Mutating a minibinder against a bacterial HEPN domain

The surface this binder covers on its target, a bacterial HEPN domain-containing protein, is mostly helical, with leucine and valine side chains set among arginines, lysines and glutamates. The binder has 63 residues and meets that surface mainly with its first and third helices. All structures and outcomes here are model predictions, plausible but untested by experiment.

Target sequence: MRKKLVEEWIYKAEEDFESALYLVKKRKKPIPDVVCFHSQQCIEKYLKAFLVKNSIEPPEIHDLQRLNRLCGDMDKNFNKISDELDILNAYAINFRYPGEKATIEESRESVLVMRKVREFIRRKVGI

Starting binder sequence: SIQWYRIMLNALDDIGADSPLAQSVRSEIQRRLARAEAGDDDESDDDQDNLFDRLMYLDDQND

A model of the two together, with the target as the first chain:
Amino acid sequence: MRKKLVEEWIYKAEEDFESALYLVKKRKKPIPDVVCFHSQQCIEKYLKAFLVKNSIEPPEIHDLQRLNRLCGDMDKNFNKISDELDILNAYAINFRYPGEKATIEESRESVLVMRKVREFIRRKVGI
Amino acid sequence: SIQWYRIMLNALDDIGADSPLAQSVRSEIQRRLARAEAGDDDESDDDQDNLFDRLMYLDDQND
Repeated sequence: MRKKLVEEWIYKAEEDFESALYLVKKRKKPIPDVVCFHSQQCIEKYLKAFLVKNSIEPPEIHDLQRLNRLCGDMDKNFNKISDELDILNAYAINFRYPGEKATIEESRESVLVMRKVREFIRRKVGI
Repeated sequence: SIQWYRIMLNALDDIGADSPLAQSVRSEIQRRLARAEAGDDDESDDDQDNLFDRLMYLDDQND
């Protein structure tokens, strides 16, 4: 049943959403890399939820643009979020590579961009 | 940065609030965007924290 699998992807995405929102407000010992990571993960899982809704097996990749290309094959309006996904991709890369750190500003940008893209994809999924 | 203030303005537009607080936040973001476009970097961390907190408050109130 695809509806149940879509709901599971969204549930996991919402865990990342709540994590990013909670952590972005930290003032004592801020952890912006982790905020950017969760912001990217939230949207990755939302894109995968949309693919599952459309009977497409989500590939095991983290590149939001490649996932969005697959979503765009089903709905051309996904082309409208490409710039936002570039931001999320770019800022999450610091978590994956030692020696680089996201700034507090980048983490706040990631959260605001994630909120916008999350609302877009929620509408497309019907929630 | 210029990208930051544009992202904040876009978020504020999406919220759609028109309260005195929302107008104040918008004016502050627009002022900072104009200074950044002119090459000024007169920003304090505390002022950035306060601006972000106010934007997040507006977002929570309109959710």

At the outset, binder Trp4 and Ile7 in helix 1 lie against target Glu109 and Leu112. In helix 3, binder Phe52 rests on target Val24 and Arg108, while nearby aspartates pair with the target's Arg27, Arg108 and Arg115. Mutations are always in the binder, and each variant is compared with the parent sequence, meaning the best design up to that point.

The first variant, M56E, is predicted to impair binding. Met56, in helix 3, only grazes target Leu21 and Leu112, and with glutamate there the model cannot place the binder reliably. A charge beside two leucines may be unwelcome in this background, but there are no new contacts to check that against.

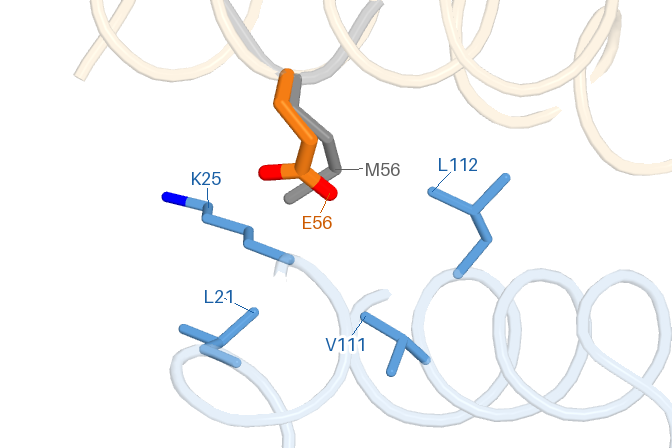
M56E laid onto the parent's pose near target Leu21, Lys25, Val111 and Leu112, with the old side chain gray, the new one orange and target residues blue. Dashes in these pictures mark polar contacts in a single prediction; the text counts only contacts that most of the models share.

With D49G/F52A, predicted binding is reduced. In the parent, binder Asp49 forms salt bridges with target Arg27 and Arg108, and Phe52 leans on target Val24 and Arg108. The variant has no dependable pose. It removes both a charge and a ring, and glycine tends to loosen a helix, so neither mutation can be singled out.

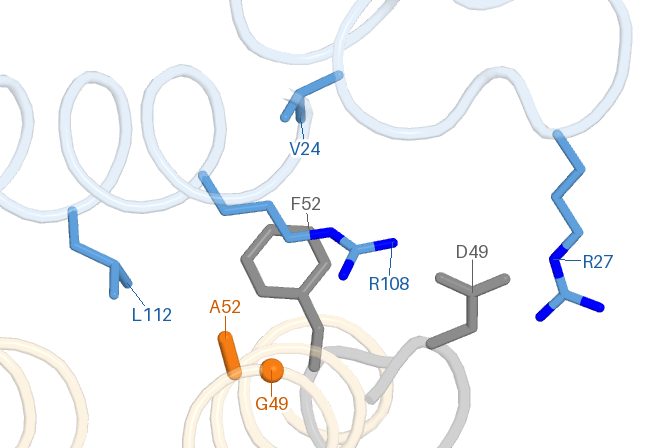
D49G/F52A with target Val24, Arg27, Arg108 and Leu112.

Q48R/D49N is predicted to be damaging. Binder Gln48 just brushes target Arg108, next to the salt bridges made by Asp49, and after the change the binder's placement is uncertain. Adding a positive charge while removing a negative one plausibly suits this arginine-rich patch poorly.

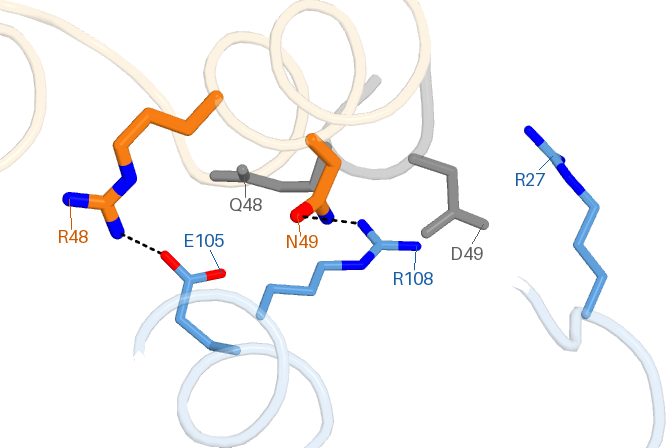
Q48R/D49N with target Arg27, Glu105 and Arg108.

W4Y is predicted to improve binding greatly. Binder Trp4 sits against target Glu105, Arg108, Glu109 and Leu112, with a backbone hydrogen bond to Glu109. Tyr4 stays against the three charged residues but gives up Leu112 and that bond, so the contacts alone do not explain the gain. Perhaps a smaller ring with a polar hydroxyl fits better among long, charged side chains. This variant becomes the parent sequence.

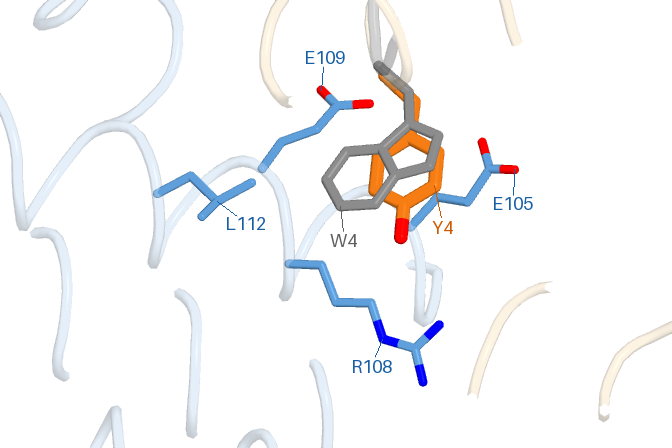
W4Y with target Glu105, Arg108, Glu109 and Leu112.

For R31T/D63Q, predicted binding is improved. Binder position 31, in helix 2, has no lasting target contact as either residue. At the C-terminus, Asp63 trades a salt bridge with target Arg115 for the light touch of Gln63 on target Arg115 and Glu119. A neutral amide may sit more easily near Glu119, though the effects of the two mutations cannot be separated. Both are carried forward.

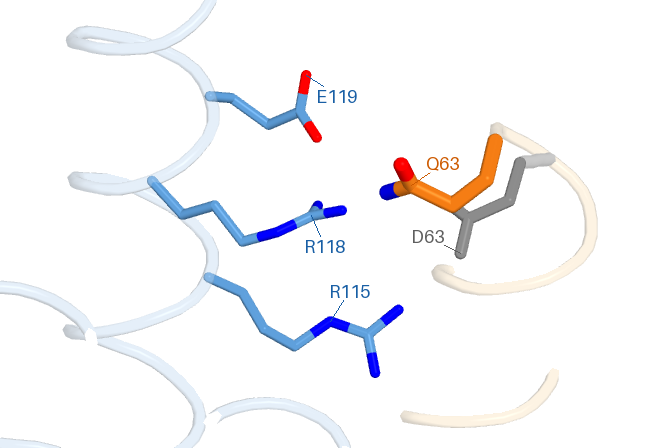
D63Q with target Arg115, Arg118 and Glu119.

D59L, in helix 3, is predicted to be advantageous. Binder Asp59 lies against target Arg115 and forms a salt bridge with it, whereas Leu59 keeps the packing and makes a backbone hydrogen bond instead. Arginine has a hydrocarbon stem beneath its charged tip, and covering that stem may be worth more than an exposed ion pair. Leucine also favors a helix more than aspartate does. It joins the parent sequence.

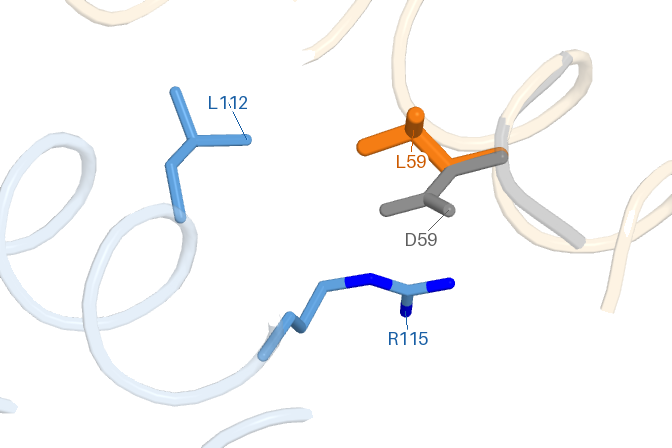
D59L with target Leu112 and Arg115.

E43A/M56E is predicted to improve binding. Binder Glu43, in a loop, lies close to the like-charged target Glu105, and alanine removes that pairing without adding a steady contact. Met56, which by now rests on target Arg115, becomes a glutamate that forms a salt bridge with it and reaches target Lys25. Binder Asn10 and Gln63 gain hydrogen bonds to target Lys116 and Arg115 respectively, while Leu59 loses its backbone bond.

M56E alone was unfavorable in the starting design, so context seems to matter. With Asp59 and Asp63 gone, Arg115 may have more use for a new acid, or E43A may supply the gain. Both mutations are kept.

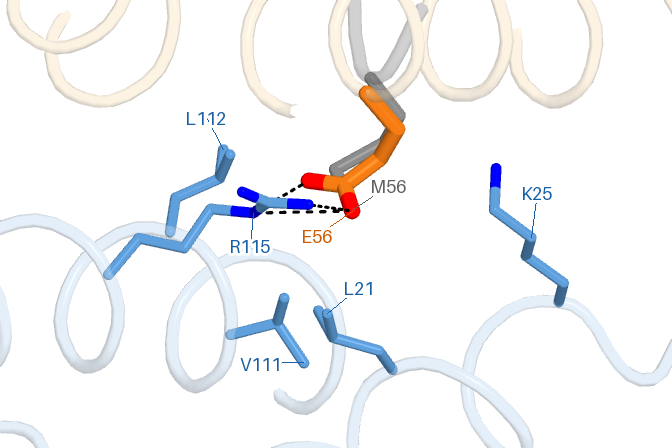
M56E with target Leu21, Lys25, Val111, Leu112 and Arg115.

N10A leaves predicted binding essentially unchanged. Binder Asn10, in helix 1, hydrogen bonds to target Lys116, and alanine has no stable contact. A bond to a flexible lysine probably adds little, since water can take its place. The parent sequence stays as it is.

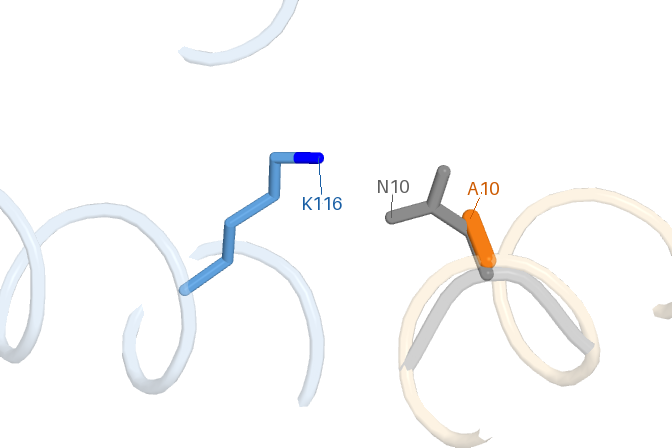
N10A with target Lys116.

D49N/D53E is predicted to be tolerated, with no gain, and is not adopted. Binder Asn49 still lies against target Arg27 and hydrogen bonds to target Arg108, replacing the aspartate's salt bridges. Glu53 preserves the salt bridge that Asp53 makes with Arg27, while the bond from binder Asn10 to target Lys116 disappears. Position 49 evidently can do without its charge here, which casts some suspicion on Q48R in the earlier pair, although the background differs.

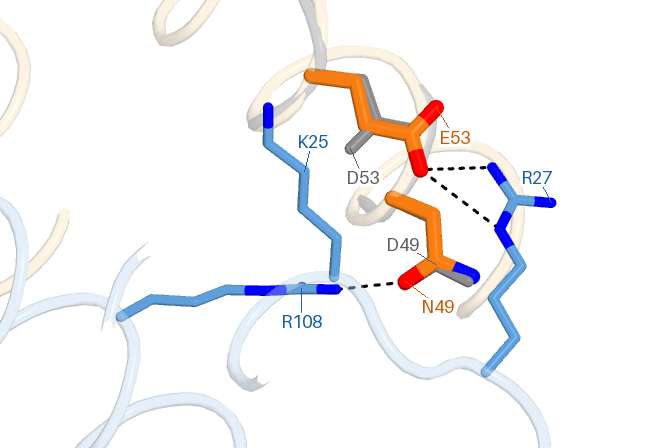
D49N/D53E with target Lys25, Arg27 and Arg108.

A11P/F52L is predicted to impair binding severely. In the parent, binder Ala11 makes glancing contact with target Leu112, and Phe52 covers target Val24, Arg108 and Leu112. No trustworthy pose emerges for the variant. Proline lacks the backbone hydrogen that a helix needs and could distort helix 1, while leucine offers no flat ring. Either or both could be responsible.

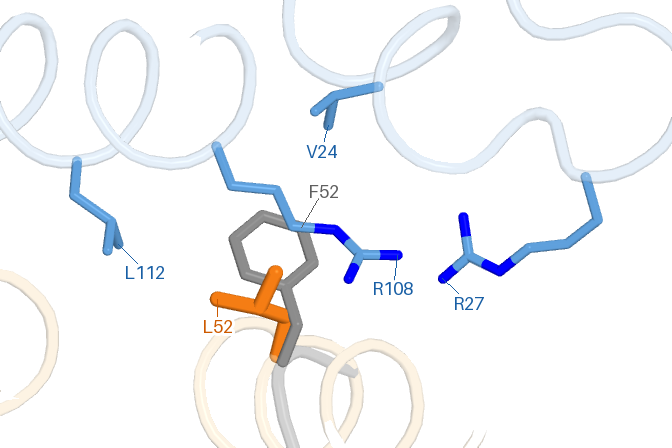
F52L laid onto the parent's pose near target Val24, Arg27, Arg108 and Leu112.

With D60S, predicted binding is about the same. Binder Asp60 has a salt bridge with target Arg115, which the serine scarcely reaches. Binder Glu56 now also packs against that arginine, perhaps making a second acid redundant. The parent keeps Asp60.

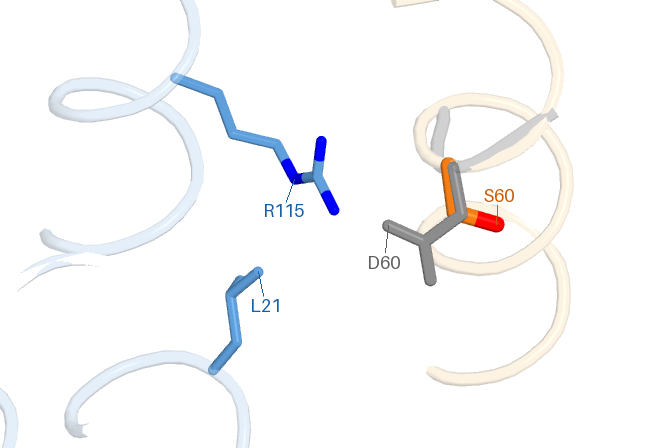
D60S with target Leu21 and Arg115.

F52M is predicted to be damaging. Methionine retains the phenylalanine's contacts with target Arg108 and Leu112 but loses target Val24, and binder Glu56 comes away from target Lys25. A flexible chain seems to span this site less well than a broad ring, even though both are hydrophobic.

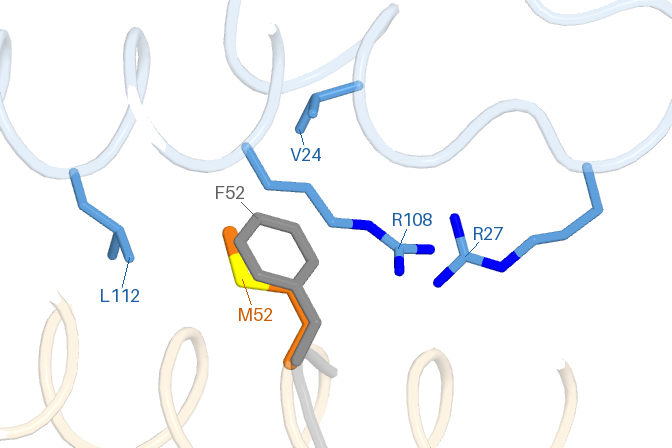
F52M with target Val24, Arg27, Arg108 and Leu112.

For F52Y, predicted binding is effectively unchanged, so Phe52 stays. Tyrosine covers target Val24, Arg108 and Leu112 just as phenylalanine does. Binder Glu56 again loses target Lys25, this time with no evident cost, which points to the missing Val24 contact as the likelier trouble with methionine.

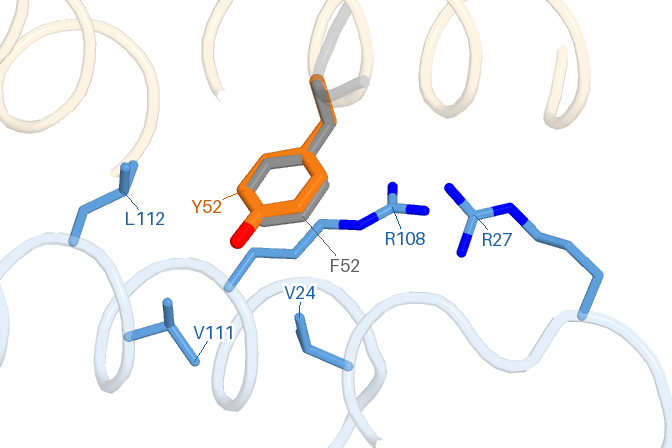
F52Y with target Val24, Arg27, Arg108, Val111 and Leu112.

N10S is predicted to be tolerated. The serine hydroxyl takes over the asparagine's hydrogen bond to target Lys116. Since alanine does about as well without the bond, this binder position looks permissive, and the parent sequence is retained.

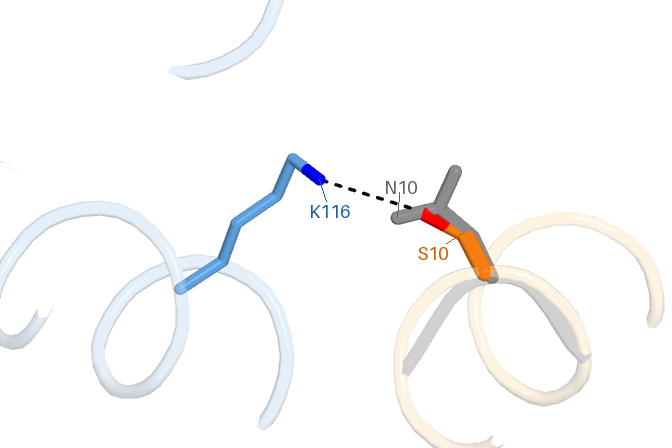
N10S with target Lys116.

Q23R makes no real difference to predicted binding and is not carried forward. Binder position 23 is in helix 2, where neither glutamine nor arginine holds a contact with the target. The added charge presumably lies too far from the interface to matter.

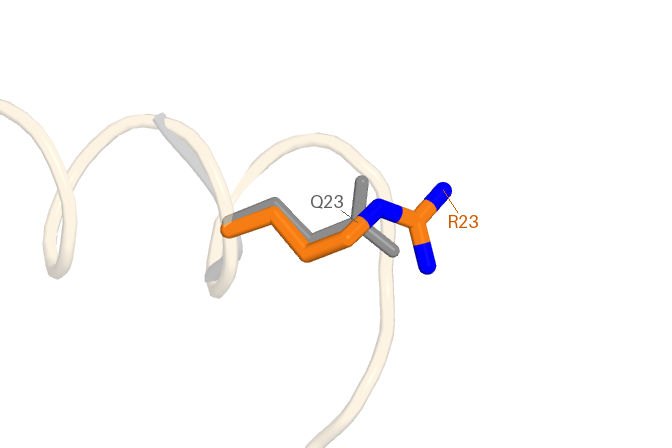
Q23R, with no target residue close enough to be drawn.

Predicted binding is reduced by Y4H/Q63A. Binder His4 stays against target Glu105 and Glu109 and adds a hydrogen bond to the latter, but loses the tyrosine's contact with target Arg108. Ala63 gives up both the glutamine's hydrogen bond to target Arg115 and its packing against target Glu119. Both ends of the binder shed contacts, so the cost cannot be assigned to one.

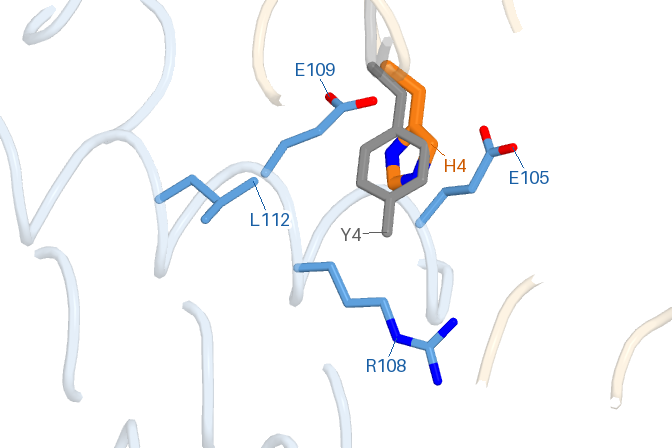
Y4H with target Glu105, Arg108, Glu109 and Leu112.

F52V is predicted to be highly damaging. Of the three target residues under the phenylalanine, valine keeps only Arg108, letting go of Val24 and Leu112, and binder Glu56 leaves target Lys25. The short, branched side chain probably cannot fill the site, and it is also less comfortable in a helix. The parent sequence stands.

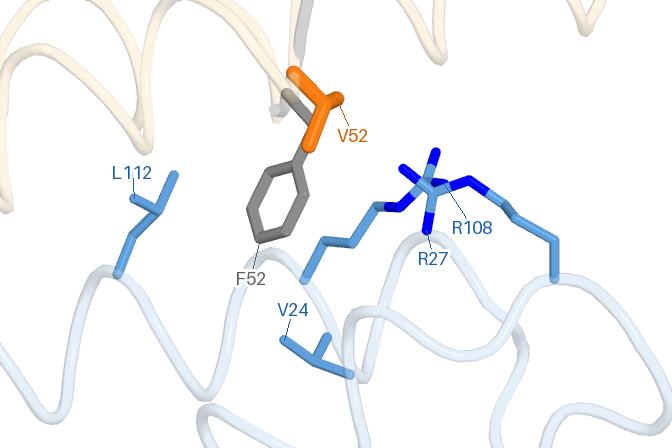
F52V with target Val24, Arg27, Arg108 and Leu112.

The best design overall is W4Y/R31T/E43A/M56E/D59L/D63Q. Its predicted binding is greatly improved over the start, and its interface is modelled with confidence.

Final binder sequence: SIQYYRIMLNALDDIGADSPLAQSVRSEIQTRLARAEAGDDDASDDDQDNLFDRLEYLLDQNQ

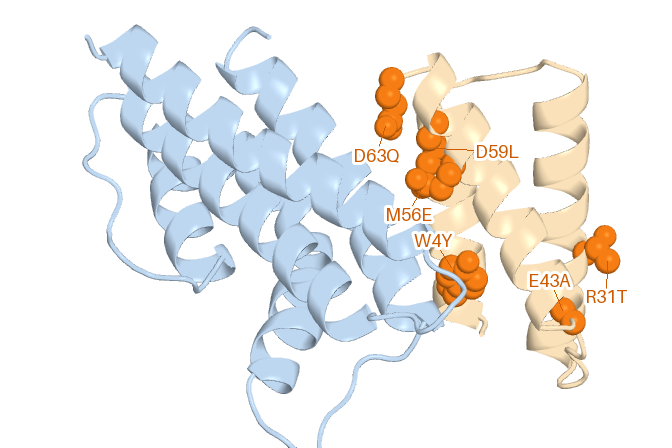
The final complex, with the target pale blue, the binder pale orange and side chains that differ from the start shown as orange spheres.

For this target, the predictions favor two aromatic anchors. Binder position 52 wants phenylalanine or tyrosine, broad enough to cover target Val24, Arg108 and Leu112 together. Position 4 prefers tyrosine to tryptophan against target Glu105, Arg108 and Glu109. Binder Ile7 and Leu55 add hydrophobic cover around target Leu112, while Ser1, Gln3 and Asp14 make polar contacts, though none of these was varied.

Around the anchors, the modelled interface favors acidic or polar residues at binder positions 49 and 53, facing target Arg27 and Arg108. At target Arg115 it favors a mixture, with leucine at binder position 59 and, in this background, glutamate at 56 and glutamine at 63. Binder positions 10, 23 and 60 accept the substitutions tried. The clearest thing to avoid is a smaller, non-aromatic residue at position 52. Paired mutations also suggest caution with proline in helix 1, histidine at position 4 and like charges facing target Arg108 or Glu105, and an extra salt bridge does not by itself improve predicted binding.